Designing a minibinder against the ribosomal silencing factor RsfS

The target is RsfS from Eubacteriales: MDSKTMAMAAAKALYDRKGEHVDVIHVADMTIIADYMVLASGNSPIQVRALCDDLQEKMAEQGVDCIRLEGYASGRWIVCDYGDLLVHIFHKEEREFYNLERLWSDGGNVERYEG

The starting design is an 88-residue minibinder: MTLEELRAKVASAIKQEDFSIDKLESILDKFEDDEEVKEIKKIFNKMIKNNIGIDDDGDDGDEDYEEILERLKEILKFFFFLILRLLQ

In silico complex, binder last:
Amino acid sequence: MDSKTMAMAAAKALYDRKGEHVDVIHVADMTIIADYMVLASGNSPIQVRALCDDLQEKMAEQGVDCIRLEGYASGRWIVCDYGDLLVHIFHKEEREFYNLERLWSDGGNVERYEG
Amino acid sequence: MTLEELRAKVASAIKQEDFSIDKLESILDKFEDDEEVKEIKKIFNKMIKNNIGIDDDGDDGDEDYEEILERLKEILKFFFFLILRLLQ
Repeated sequence: MDSKTMAMAAAKALYDRKGEHVDVIHVADMTIIADYMVLASGNSPIQVRALCDDLQEKMAEQGVDCIRLEGYASGRWIVCDYGDLLVHIFHKEEREFYNLERLWSDGGNVERYEG
Repeated sequence: MTLEELRAKVASAIKQEDFSIDKLESILDKFEDDEEVKEIKKIFNKMIKNNIGIDDDGDDGDEDYEEILERLKEILKFFFFLILRLLQ
């Protein structure tokens, strides 16, 4: 599965599980660490962990396994590694602080996933 | 130090939650000529400037200090994670 298709599948999974502010950022022209980043927010650590669980389930149904993840226990910032895709699931308070869009946004490479 | 030895050291640091700026910088400096390491270092410096290098307008007392330390820990965890990805 190519990186764009993975990014859109991840965004859909997070959106369908009521993740908030689901953004897809094409970062291939800005950095070598990934082709895409997908960002989503949850309202509590419990919801953030649930978003991660559903993401992994939905991606696995499509034959895409998470290589590794970090931050699951705290539920404040979970990073899921899908190779050329990195998924960031934040508690909403952490997302506003880090503002990762500012690091990799060029004004035209961010798309809000709306279903 | 070999790449295999570095990978094991980073994986151990992640598993033990042993994240420090000094350890991260030591790793980044040892491999400073690597293009991916240069990229990770650039991103790290930007995140520190944006999130820890305070350019705020308020008197952010002692409570902000503890929260800043927790945020620094999360940032360091992310960068150790990026290093581990690079090394596989």

The site on the target includes a loop carrying Thr31, Ile32 and Ile33, strands presenting Arg68, Glu70, Trp77, Val79, Asp81, Leu86 and His88, and helical residues including Glu94, Phe97, Tyr98, Leu103 and Trp104. The binder meets it mainly with helices 3 and 4. All structures and binding outcomes here are computed, not measured. Every mutation is in the binder, and each mutant is built on and compared with the best design so far, called the working design.

We begin with I43V in helix 3, where isoleucine packs against target Ile33 and Trp104. Predicted binding is essentially unchanged, so the starting design stays. Valine reaches only Trp104, but binder Glu39 now touches Ile33, which may compensate.

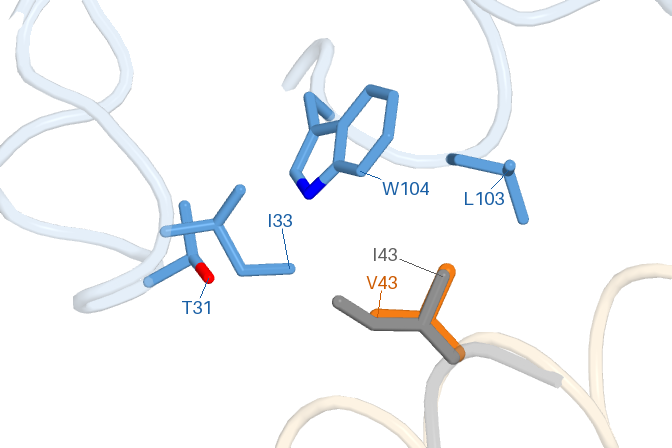
I43V near target Ile33 and Trp104, with the old side chain gray, the new one orange and target residues blue. Each close-up shows one of several predicted models, with close polar atoms joined by dashes; some don't hold up in repeat predictions, and the text doesn't count them.

The next mutant combines L3K, I43L and I75M. Leu3 has no lasting target contact, Ile43 lies against Ile33 and Trp104, and Ile75 against target Tyr98. The modelled hold on the target is about the same, and nothing is adopted. Lys3 stays clear, Leu43 keeps only Trp104, and Met75 still meets Tyr98.

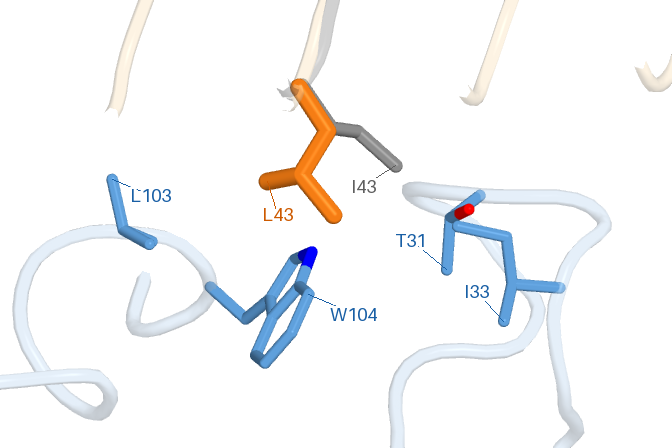
I43L with target Thr31, Ile33, Leu103 and Trp104.

Now take E36V, E39I and F81L. Both glutamates touch target Ile32, Glu39 also hydrogen-bonds to Thr31, and Phe81 covers target Arg68, Leu69, Glu70, Val79 and Asp81. This mutant is predicted to be a far weaker binder and is dropped. It has no reliable placement on the target; the lost hydrogen bond and the smaller side chain at 81 are both suspects.

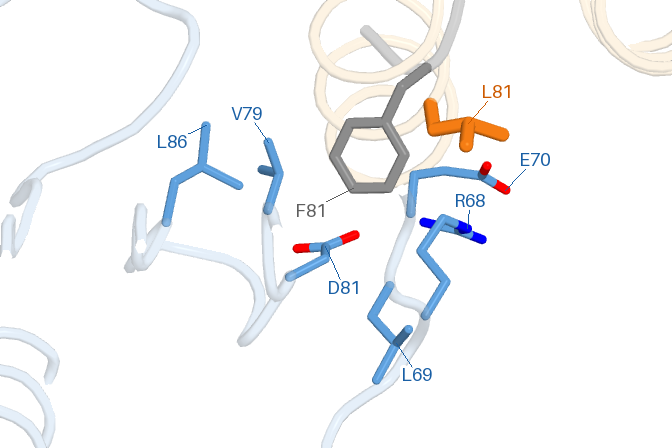
F81L, overlaid on the earlier design's pose, with target Arg68, Glu70, Val79 and Asp81.

F78V, R85H and Q88Y alter helix 4 and the binder's tail. Phe78 rests on target Trp77, Val79 and His88. Arg85 forms a salt bridge with target Asp81 and hydrogen bonds to the Ile33 and Gly83 backbone, while Gln88 grazes target Arg68. The mutant greatly underperforms the working design in the prediction. Its binding mode is uncertain, but valine offers less surface than phenylalanine, and short, mostly neutral histidine is probably a poor substitute for arginine.

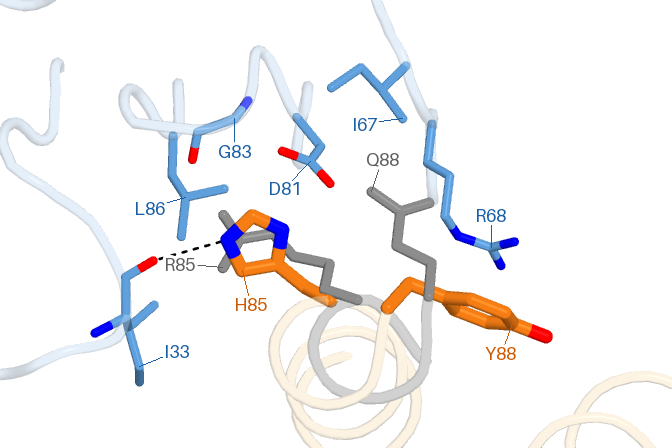
R85H and Q88Y with target Ile33, Arg68, Asp81 and Gly83.

K77R replaces a helix 4 lysine that only brushes target Glu70, Gly71, Ser74 and Trp77. Predicted affinity increases, and this becomes the working design. Arginine settles against target Glu70, perhaps helped by its broad, positive tip. Nearby, the binder's own Glu70 meets target Arg76, and its Glu74 hydrogen-bonds to target Ser74.

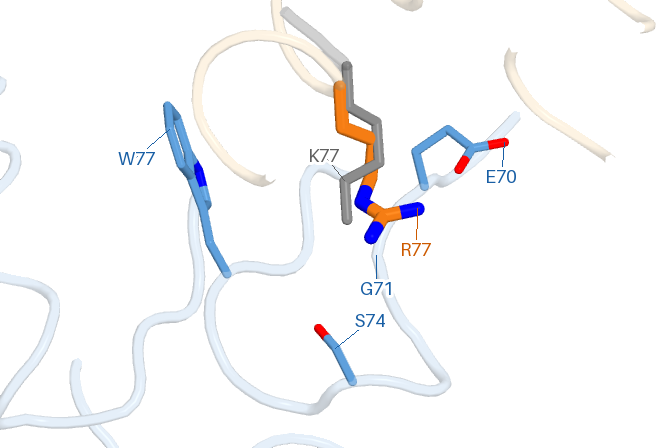
K77R with target Glu70, Gly71, Ser74 and Trp77.

R85E reverses the charge of the residue that pairs with target Asp81 and packs on target Leu86. The computed interface is much worse, and arginine stays. No dependable complex emerges, but the likely cause is simple: glutamate would repel Asp81 and cannot donate hydrogen bonds to backbone carbonyls.

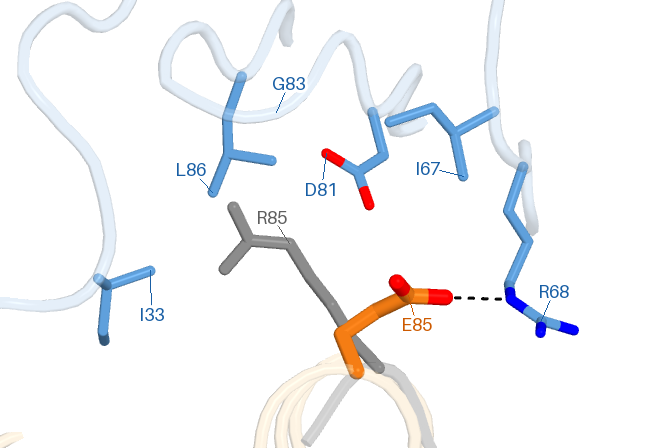
R85E with target Ile33, Asp81, Gly83 and Leu86.

F81S removes the ring lying across target Arg68, Glu70, Val79, Asp81 and Leu86. Predicted binding weakens, so phenylalanine stays. Serine reaches only target Glu70, and binder Glu74 loses its hydrogen bond to Ser74. A small polar residue probably leaves too much of the strand surface uncovered.

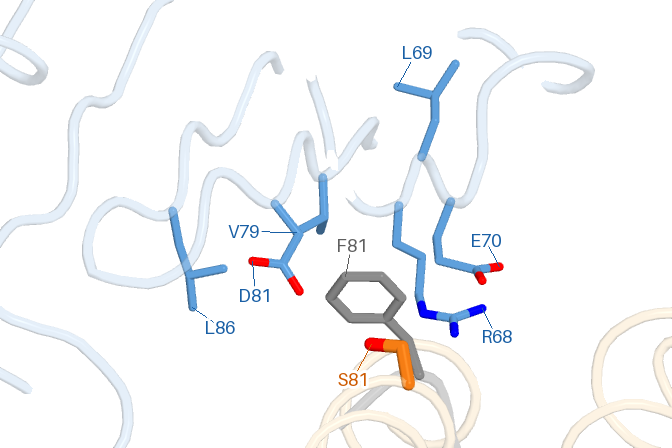
F81S with target Arg68, Glu70, Val79, Asp81 and Leu86.

Consider E36M, D60L and R77Y. Glu36 touches target Ile32, loop residue Asp60 has no regular contact, and Arg77 lies against target Glu70. The modelled hold is far weaker, and the mutant is discarded. No convincing pose is found. Losing the recently added arginine may contribute, though all three mutations trade charge for hydrophobic surface.

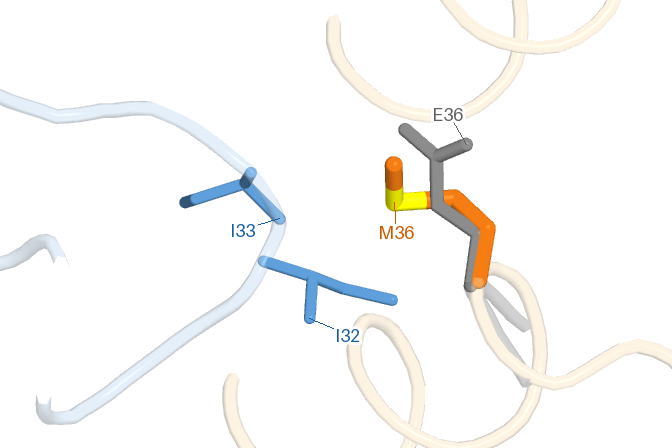
E36M with target Ile32 and Ile33.

I54A, F78Y and Q88F come together. Loop residue Ile54 makes no consistent contact, Phe78 sits on target Trp77, Val79 and His88, and Gln88 now hydrogen-bonds to target Arg68. This is predicted to be a much weaker binder and is set aside. Its placement is unresolved. The tyrosine hydroxyl may fit poorly in a largely nonpolar spot, and Phe88 cannot make glutamine's hydrogen bond.

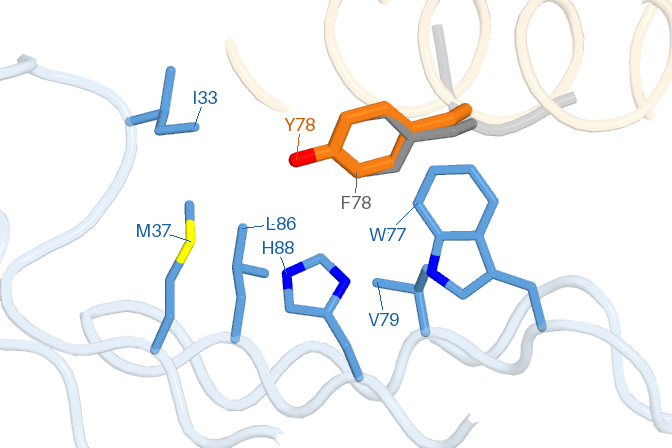
F78Y with target Trp77, Val79, Leu86 and His88.

Next are I43W, E74R and R85D. Ile43 touches target Ile33 and Trp104, Glu74 meets target Ser74, Arg76 and Tyr98, and Arg85 pairs with target Asp81. In the prediction, this mutant falls far behind the working design, with no trustworthy pose. Judging from R85E, the acid at 85 could be enough, although tryptophan may also crowd the site and Arg74 may repel Arg76.

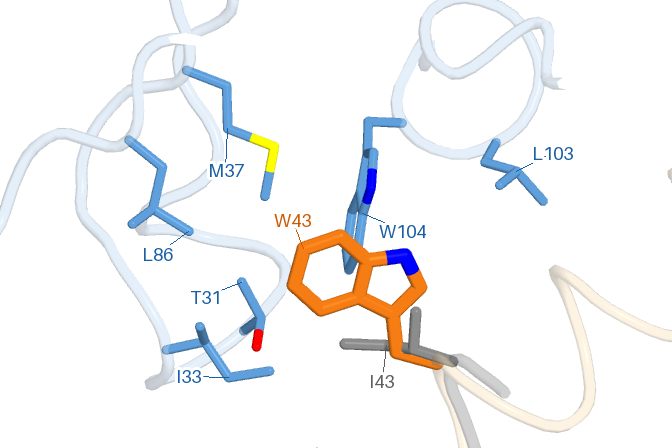
I43W with target Ile33, Leu103 and Trp104.

F81I puts a branched hydrophobic residue where the ring spans the target's strands. Predicted affinity decreases, and phenylalanine is retained. Isoleucine keeps target Glu70 and Val79 but misses Arg68, Asp81 and Leu86. Hydrophobicity alone seems insufficient here; reach probably matters too.

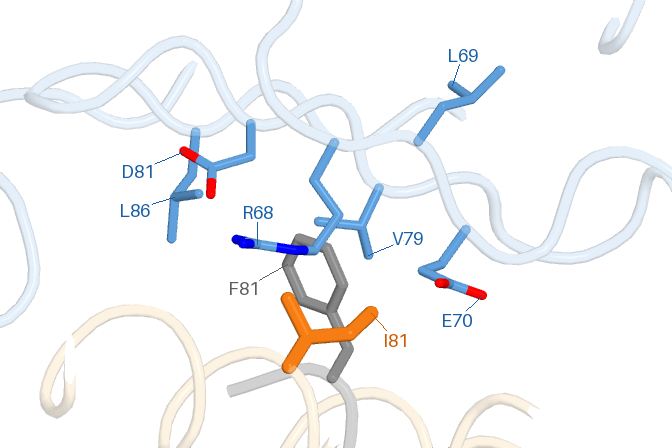
F81I with target Arg68, Glu70, Val79, Asp81 and Leu86.

In I14M, R71N and E74K, the outgoing Ile14 touches target Glu70, Arg71 pairs with target Glu94 and lies on Phe97 and Tyr98, and Glu74 meets target Ser74, Arg76 and Tyr98. The computed interface is worse, so none is kept. Met14 loses contact and Asn71 retains only Phe97. Lys74 takes over the Glu94 salt bridge, apparently without making up for the losses, which include binder Glu67's pairing with Arg76.

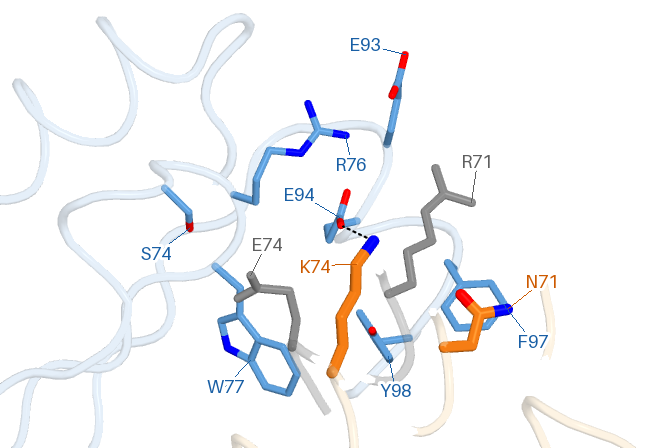
E74K and R71N with target Arg76, Glu94, Phe97 and Tyr98.

A11I, E74D and R85K follow. Ala11 has no stable contact, Glu74 hydrogen-bonds to target Ser74 and leans on Arg76, and Arg85 bridges to target Asp81. Predicted binding improves, and all three are carried forward. Ile11 stays off the target, while Asp74 forms a salt bridge with Arg76 despite lying near Glu94. Lys85 keeps the Asp81 salt bridge and Gly83 hydrogen bond, and binder Leu86 gains target Ile33. Suitable charges at both sites may explain the gain, but no mutation is isolated.

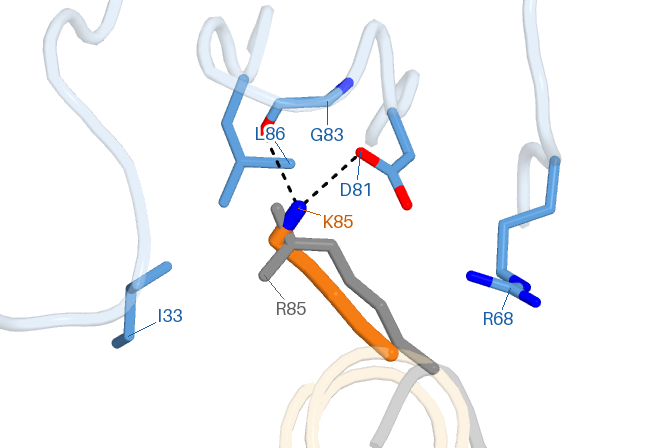
R85K with target Ile33, Asp81, Gly83 and Leu86.

Now consider N50D, E70Q and F80L. Asn50 skims target Leu103, binder Glu70 skims target Arg76, and Phe80 has no persistent contact. The modelled hold is weaker, and the working design stands. Asp50 grazes target Arg102, Gln70 packs on Arg76, Leu80 stays clear, and binder Phe81 exchanges target Leu86 for Leu69. These small shifts do not explain the decline.

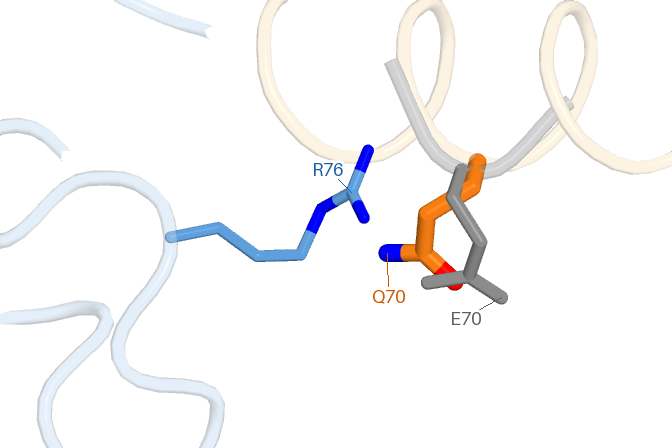
E70Q with target Arg76.

I54K, Y65D and I75M change two residues without lasting target contact, along with Ile75, which rests on target Tyr98. This mutant is predicted to be a stronger binder and becomes the working design. Lys54 and Asp65 make no regular contact, Met75 only grazes target Trp77 and Tyr98, and binder Glu70 moves against target Arg76. The contacts offer no clear explanation.

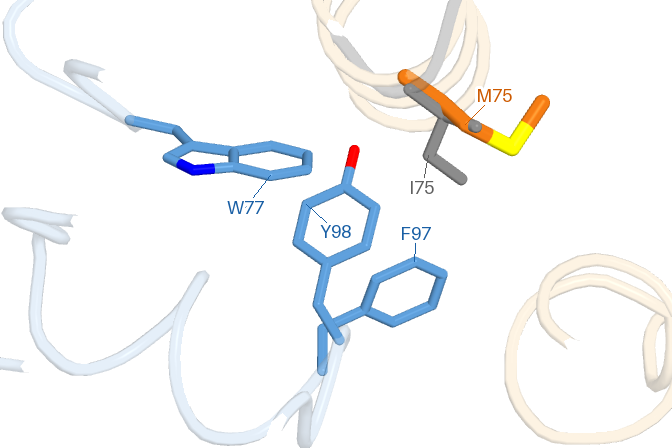
I75M with target Trp77, Phe97 and Tyr98.

E70Q returns, paired with F81M. Binder Glu70 now has a salt bridge to target Arg76, and Phe81 still spans the strands. The mutant outperforms the working design in the prediction, and both mutations are kept. Gln70 touches Arg76 without the charge pairing, Met81 covers target Arg68, Glu70, Val79 and Asp81, and binder Lys46 gains target Leu103. Long, flexible methionine may reach where serine and isoleucine cannot, though its share of the gain is unknown.

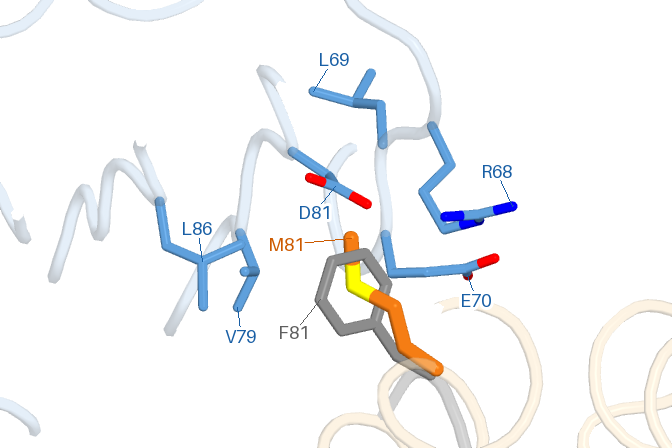
F81M with target Arg68, Glu70, Val79 and Asp81.

I43L is now tried alone, replacing the isoleucine against target Ile33 and Trp104. Predicted affinity decreases, so isoleucine stays. Leucine again misses Ile33, binder Met47 loses target Tyr98, and Lys54 loses a hydrogen bond it has by now formed with the target's Phe97 backbone. Since leucine was tolerated in an earlier combination, its cost probably depends on the surrounding residues.

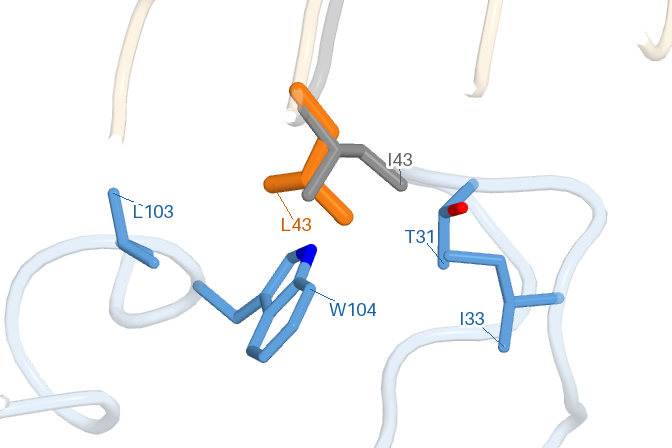
I43L with target Thr31, Ile33, Leu103 and Trp104.

The best design carries A11I, I54K, Y65D, E70Q, E74D, I75M, K77R, F81M and R85K. It has a confidently modelled interface and is predicted to bind far better than the start: MTLEELRAKVISAIKQEDFSIDKLESILDKFEDDEEVKEIKKIFNKMIKNNIGKDDDGDDGDEDDEEILQRLKDMLRFFFMLILKLLQ

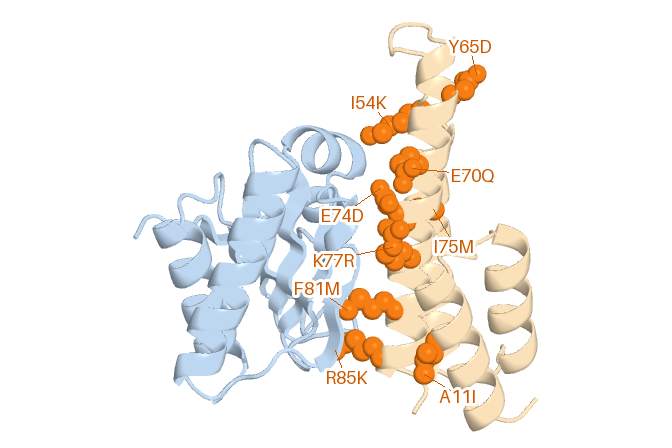
The final complex, with the target pale blue, the binder pale orange and side chains that differ from the start as orange spheres.

For this target, the predictions favor a positive residue at binder position 85, lysine or arginine, facing target Asp81, and a long nonpolar residue at 81, methionine or phenylalanine, across the strands. They favor arginine at 77 against target Glu70. Less directly, they support an acid at 74 for target Arg76, Arg71 for target Glu94, and Phe78 on target Trp77, Val79 and His88. Along helix 3, the favored designs keep Ile43 against target Ile33 and Trp104, Glu36 and Glu39 at the target's loop, and Met47 and Asn51 near target Tyr98.

The clearest things to avoid are an acid at 85 and a small or short, branched side chain at 81. Replacing Phe78 or the helix 3 glutamates, or making 74 positive, also looks unfavorable, though those changes were tested only alongside others.